The target was a DUF493 domain-containing protein from Flavobacteriales: MADIVETNHNNPEEFYKSLKEKLESQHNFPEEYLFKFIVPGDSEKITEILRVFDGLKYTLSNRESSKGKYTSVSLQCFVMDADQVIDIYQKVAKIENVMML

The starting binder was a nanobody, numbered sequentially rather than by an antibody scheme: EVQLVESGGGVVQPGGSLRLSCAASGFTFSDYLMSWVRQAPGKGPEWVSSISHINGYPLYADSVKGRFTISRDNSKNTLYLQMNSLRPEDTALYYCARDNGESLFGEYDYSSQGTLVTVSS

All structures and effects on binding described here were computed, not measured.

## Candidate 1

With L to A at position 33 in CDR1 and Y to F at position 57 in CDR2, predicted association seemed to hold. A33 only grazed target M99 and L101, where leucine had packed, and F57 lost the hydrogen bond to target N97's backbone. Binder I54 lost its packing on target L101, but binder S50 gained target M99, perhaps compensating. The starting sequence remained the working design.

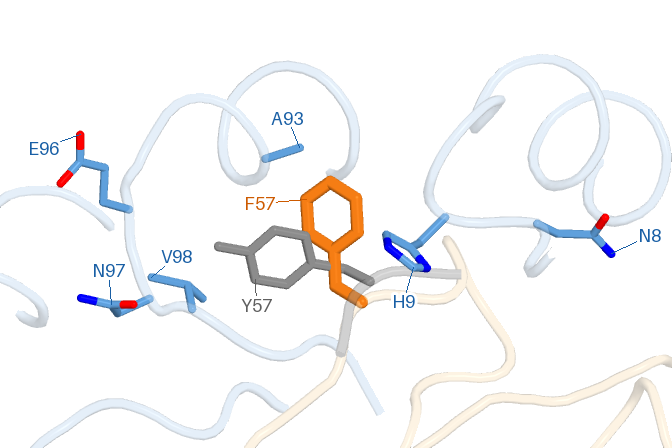
Y to F at position 57 near target H9 and N97, with the old side chain gray, the new one orange and target residues blue. Here and below, any dashes link polar atoms that lie close in one sampled model; a bond that most other predictions lack is treated as absent in the text.

## Candidate 2

After N to S at position 55 in CDR2 and E to S at position 102 in CDR3, computed affinity was lower than the working design's. N55 had rested against target Y16, and E102 had formed salt bridges with target K36 and R63. Short, neutral serine cannot keep those bridges, but no reliable pose emerged to show which loss mattered.

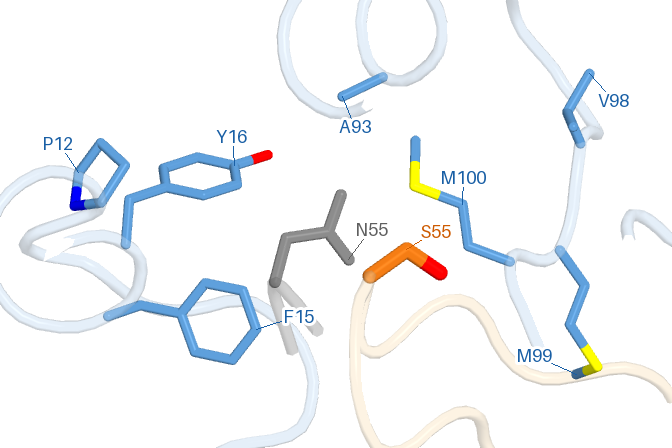
N to S at position 55, with target F15, Y16 and M100.

## Candidate 3

With H to N at position 53 in CDR2, plus N to D at position 100 and Y to F at position 108 in CDR3, the binder's modelled hold was far stronger. This became the working design.

H53 had packed against target L101, whereas N53 only brushed target F15, M100 and L101. The pose shifted, and binder D100, G101 and E102 gained backbone hydrogen bonds to target K36, S72 and R63, respectively. Position 108 had no consistent contact before or after. Better seating of CDR3 against the target's strands could explain the gain, though no single substitution could be credited.

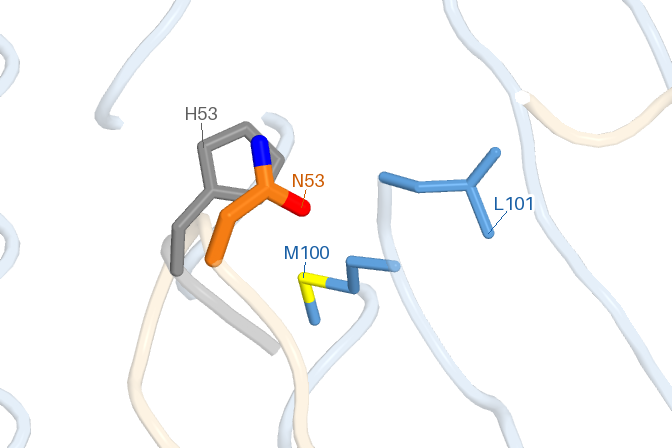
H to N at position 53, beside target M100 and L101.

## Candidate 4

Owing to N to L at position 53 and I to F at position 54, the complex was predicted to weaken sharply. I54 had nestled among target L19, Y89, M100 and L101. The variant had no dependable pose. An aromatic ring may have overfilled that hydrophobic site, or leucine may have been a poor fit next door.

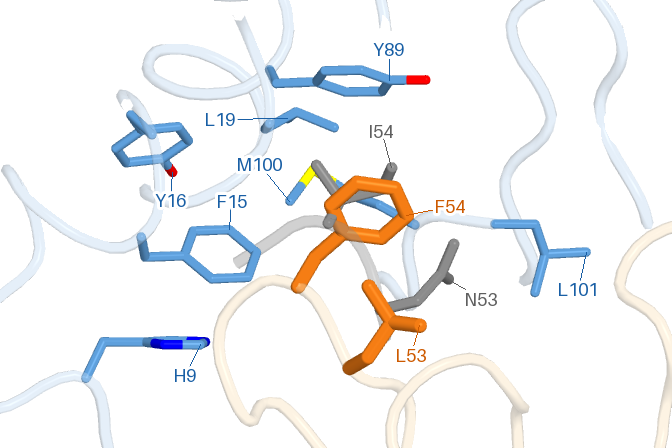
I to F at position 54 and N to L at position 53, with target L19, Y89, M100 and L101.

## Candidate 5

The variant with L to V at position 59, G to E at position 101 and L to D at position 104 was expected to bind far worse. L59 had contacted target N97, G101's backbone had bonded to target S72, and L104 had lain against target I38, R63, S65 and S72. No clear pose remained. Adding a side chain at the glycine and a charge beside target I38 could both have unsettled CDR3.

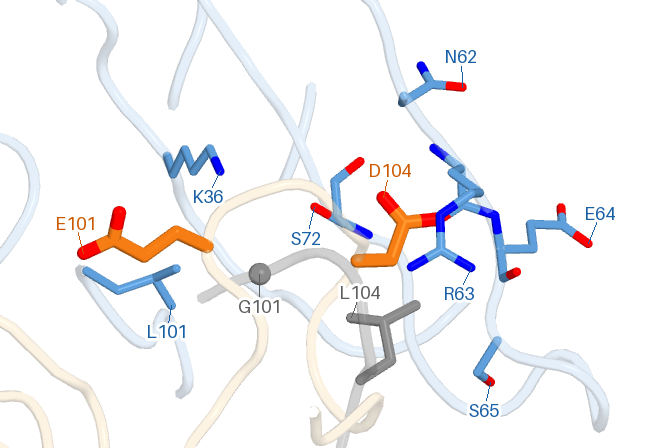
L to D at position 104 and G to E at position 101, overlaid on the earlier pose near target K36, R63 and S72.

## Candidate 6

Checked in silico, S to F at position 30 with L to F at position 59 looked like an upgrade, and both entered the working design. In CDR1, F30 traded a hydrogen bond to target K22 for packing against target L19 and K22. Just past the CDR2 hairpin, F59 covered target N97, V98 and M99, where leucine had reached only N97.

The pose shifted too: binder W47 and F105 picked up target M99, and binder E107 hydrogen-bonded to target S66's backbone. The rings plausibly helped by burying more nonpolar surface.

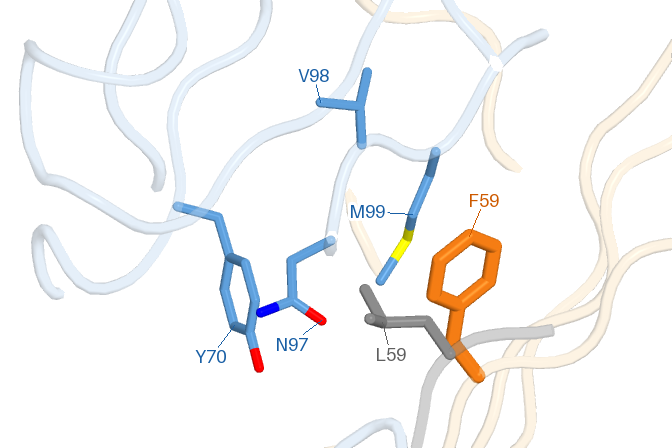
L to F at position 59, with target N97, V98 and M99.

## Candidate 7

With D to L at position 31 and F to N at position 59, predicted association seemed to deteriorate badly. Leucine could not keep D31's salt bridge with target K22, and polar asparagine was probably a poor replacement for the ring against target V98 and M99. The binder could not be placed with confidence.

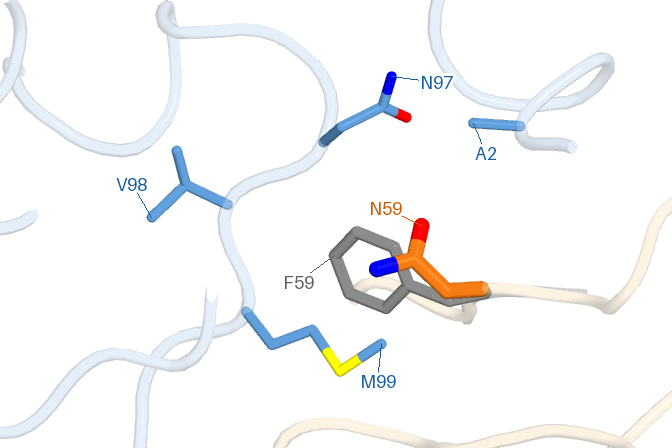
F to N at position 59, overlaid on the earlier pose beside target N97, V98 and M99.

## Candidate 8

After F to I at position 105 in CDR3, computed affinity was seemingly about the same. Both side chains packed against target Y70 and M99, suggesting that hydrophobic contact mattered more here than aromaticity. The working design kept F105.

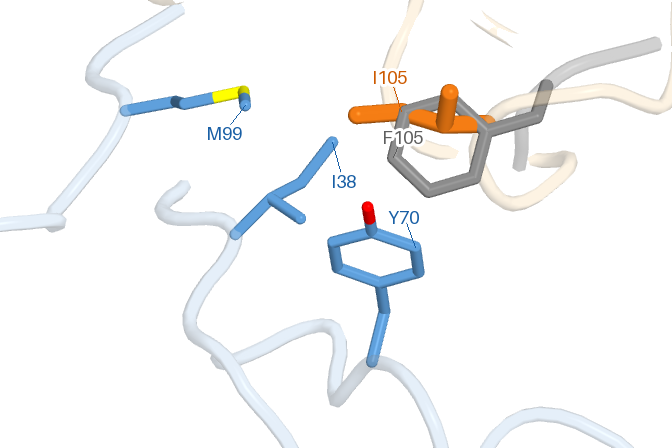
F to I at position 105, with target I38, Y70 and M99.

## Candidate 9

With N to Y at position 53, P to N at position 58 and D to I at position 100, the modelled hold was far weaker. N53 had made only glancing contact, P58 nothing consistent, and D100 a backbone hydrogen bond to target K36. No trustworthy pose emerged. Crowding at 53, lost proline rigidity and removal of an acid near a lysine were all possible causes.

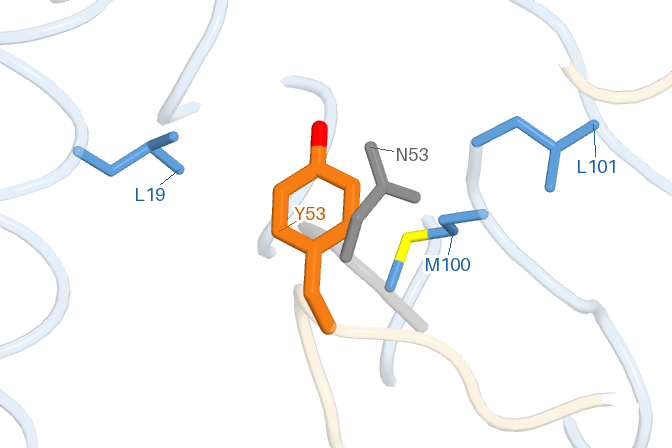
N to Y at position 53, with target L19, M100 and L101.

## Candidate 10

Owing to S to L at position 52, I to V at position 54 and G to T at position 56, the predicted complex weakened greatly. S52 had hydrogen-bonded to target M100's backbone, I54 had occupied the hydrophobic site around target Y89, and G56 had skimmed target F15. The new pose was uncertain, but losing a hydroxyl, trimming the isoleucine and restricting the turn could each have spoiled CDR2's fit.

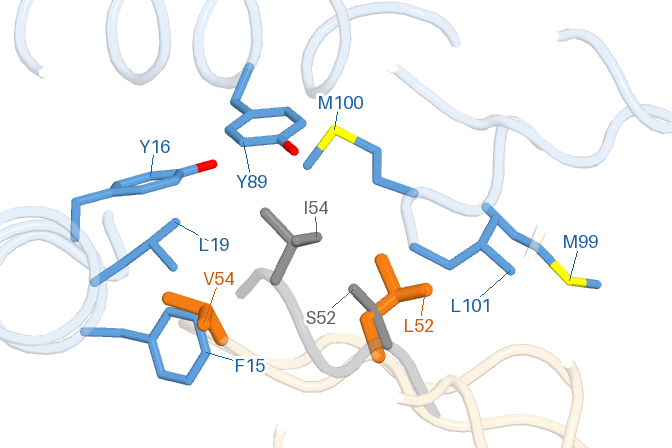
I to V at position 54 and S to L at position 52, overlaid on the earlier pose near target L19, Y89 and M100.

## Candidate 11

The variant with N to W at position 53 and E to D at position 107 was predicted to bind far worse. It had no convincing pose. Tryptophan may have crowded target M100 and L101, which N53 had merely brushed. Aspartate may also have been too short to keep E107's salt bridge to target R63 and hydrogen bond to target S66.

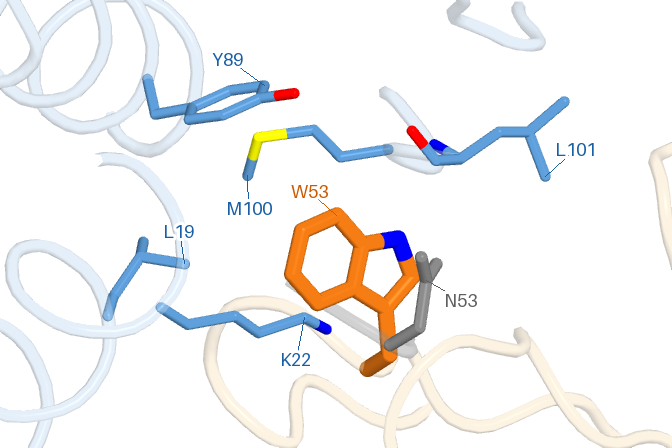
N to W at position 53, with target L19, M100 and L101.

## Candidate 12

In silico, D to E at position 31 looked like a downgrade. The salt bridge to target K22 disappeared, and E31 only grazed target Q26. Binder W47 also lost target M99, and binder E107 its bond to target S66. Since the charge was unchanged, side-chain length probably mattered.

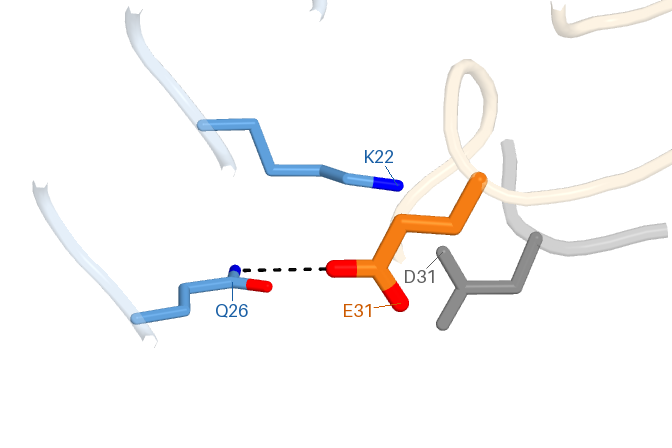
D to E at position 31, with target K22 and Q26.

## Candidate 13

With S to R at position 52, modelled association seemed to deteriorate severely, and no reliable pose remained. Serine's hydrogen bond had placed it close to target M100's backbone, where there was probably no room for a long, charged side chain. That reading also fitted the leucine in candidate 10.

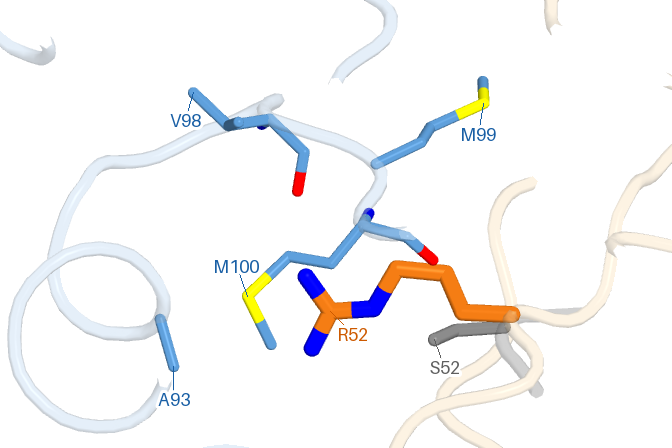
S to R at position 52, overlaid on the earlier pose near target V98, M99 and M100.

## Candidate 14

After L to F at position 33, predicted affinity was far lower than the working design's. F33 still packed against target M99 and L101, so the contacts did not explain the drop. A size limit was plausible, given that alanine had been tolerated in candidate 1, albeit in an earlier design and with another substitution.

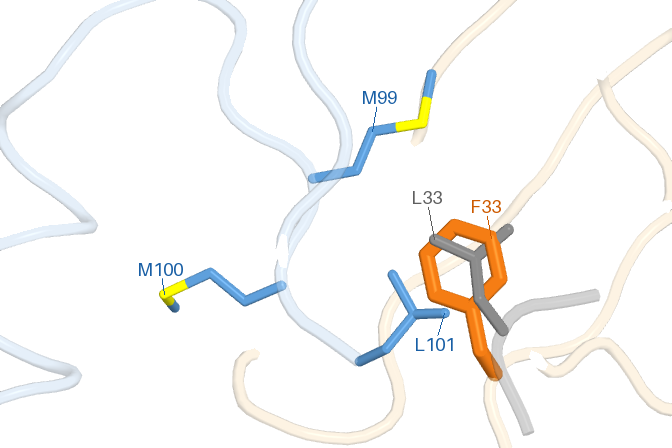
L to F at position 33, with target M99, M100 and L101.

## Candidate 15

With S to L at position 50, on the strand leading into CDR2, the binder's computed hold was much weaker. Serine already sat against target M99, and the variant found no clear pose. Although leucine suits methionine chemically, its bulk may have pushed the surfaces apart.

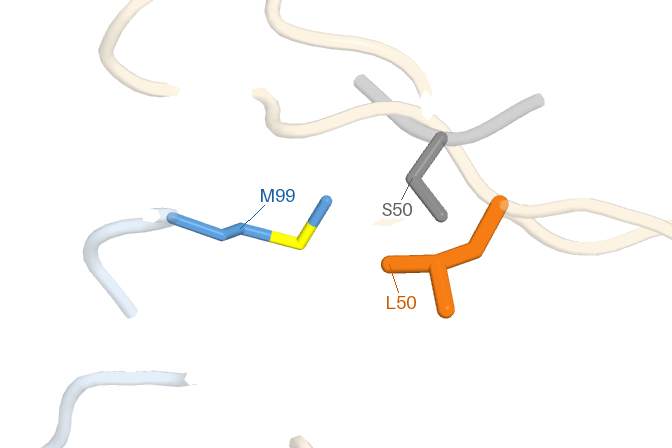
S to L at position 50, beside target M99.

## Candidate 16

Owing to Y to Q at position 57, the complex was predicted to strengthen, and Q57 joined the working design. Tyrosine had brushed target N8 and H9, while glutamine lightly touched target A93 and V98. Such faint contacts did not account for the gain, though a slimmer, flexible side chain may have fitted this edge more easily.

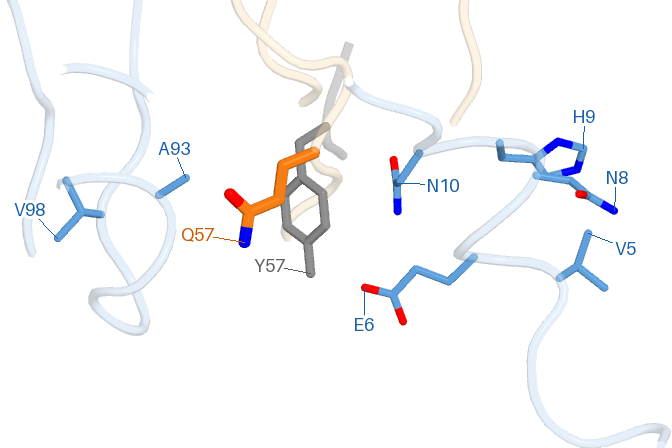
Y to Q at position 57, with target N8, H9, A93 and V98.

## Candidate 17

The variant with F to L at position 59 was expected to bind far worse. Leucine kept target N97 and M99 but lost V98. This reversal isolated one substitution from candidate 6, supporting the idea that the ring's broader coverage of the target loop mattered in itself.

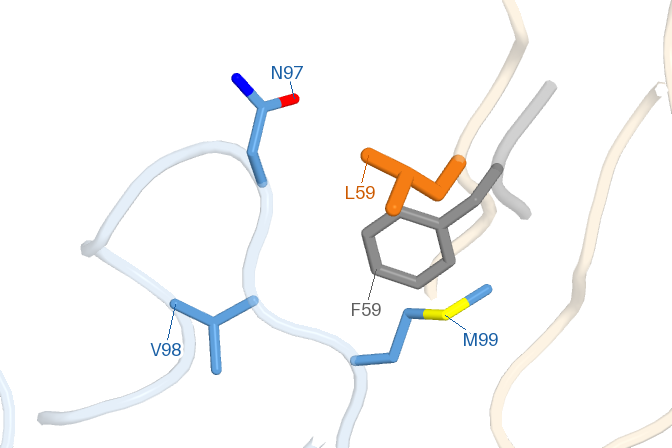
F to L at position 59, with target N97, V98 and M99.

## Candidate 18

Checked computationally, F to L at position 59 with E to D at position 107 looked like a major downgrade. L59 again missed target V98, and binder W47 lost target M99. D107 gave up the salt bridge to target R63 and scarcely reached target S66. Because L59 alone had already cost so much, aspartate's share was unclear.

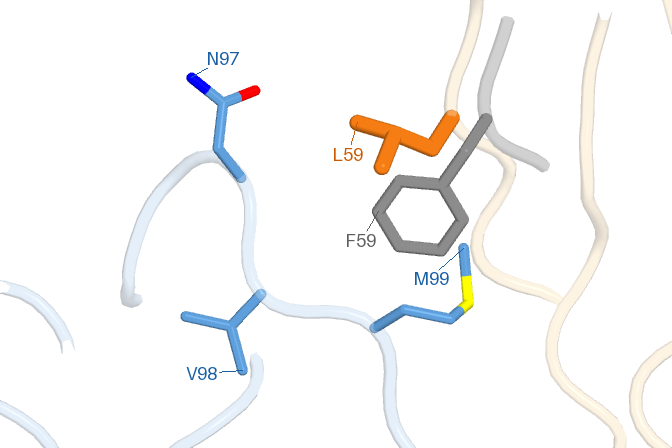
F to L at position 59 in the double variant, beside target N97, V98 and M99.

## What the predictions favored

The best design was candidate 16, predicted to bind far better than the start. It carried F30, N53, Q57, F59, D100 and F108: EVQLVESGGGVVQPGGSLRLSCAASGFTFFDYLMSWVRQAPGKGPEWVSSISNINGQPFYADSVKGRFTISRDNSKNTLYLQMNSLRPEDTALYYCARDDGESLFGEFDYSSQGTLVTVSS

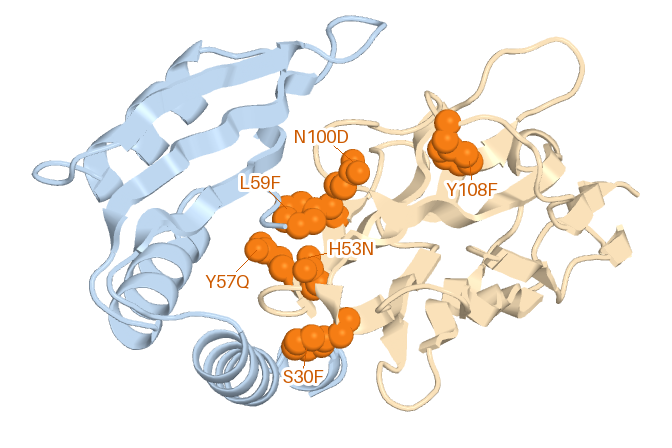
The whole final complex, with the target pale blue, the binder pale orange and side chains that differ from the start as orange spheres.

The predictions favored close hydrophobic coverage of the target's C-terminal stretch, N97 to L101. On the binder, that meant an aromatic ring at 59, leucine rather than phenylalanine at 33, and either phenylalanine or isoleucine at 105, with W47 and I54 completing the packing. Small serines were preferred at 50 and 52, the latter bonding to the target backbone, and glutamine beat tyrosine at 57.

Around that center, the favored binder paired D31 with target K22 and E107 with target R63, and held the target's strands through backbone hydrogen bonds from positions 100 to 102. Binder F30 rested on target S18 and K22, and binder L104 on target I38 and S65, though neither was tested alone.

The predictions argued most clearly against extra bulk at binder positions 33, 50 and 52, a smaller residue at 59, and a longer acid at 31. Large residues at 53, replacements for I54 and a shorter acid at 107 also fared badly, but were only tried alongside other substitutions.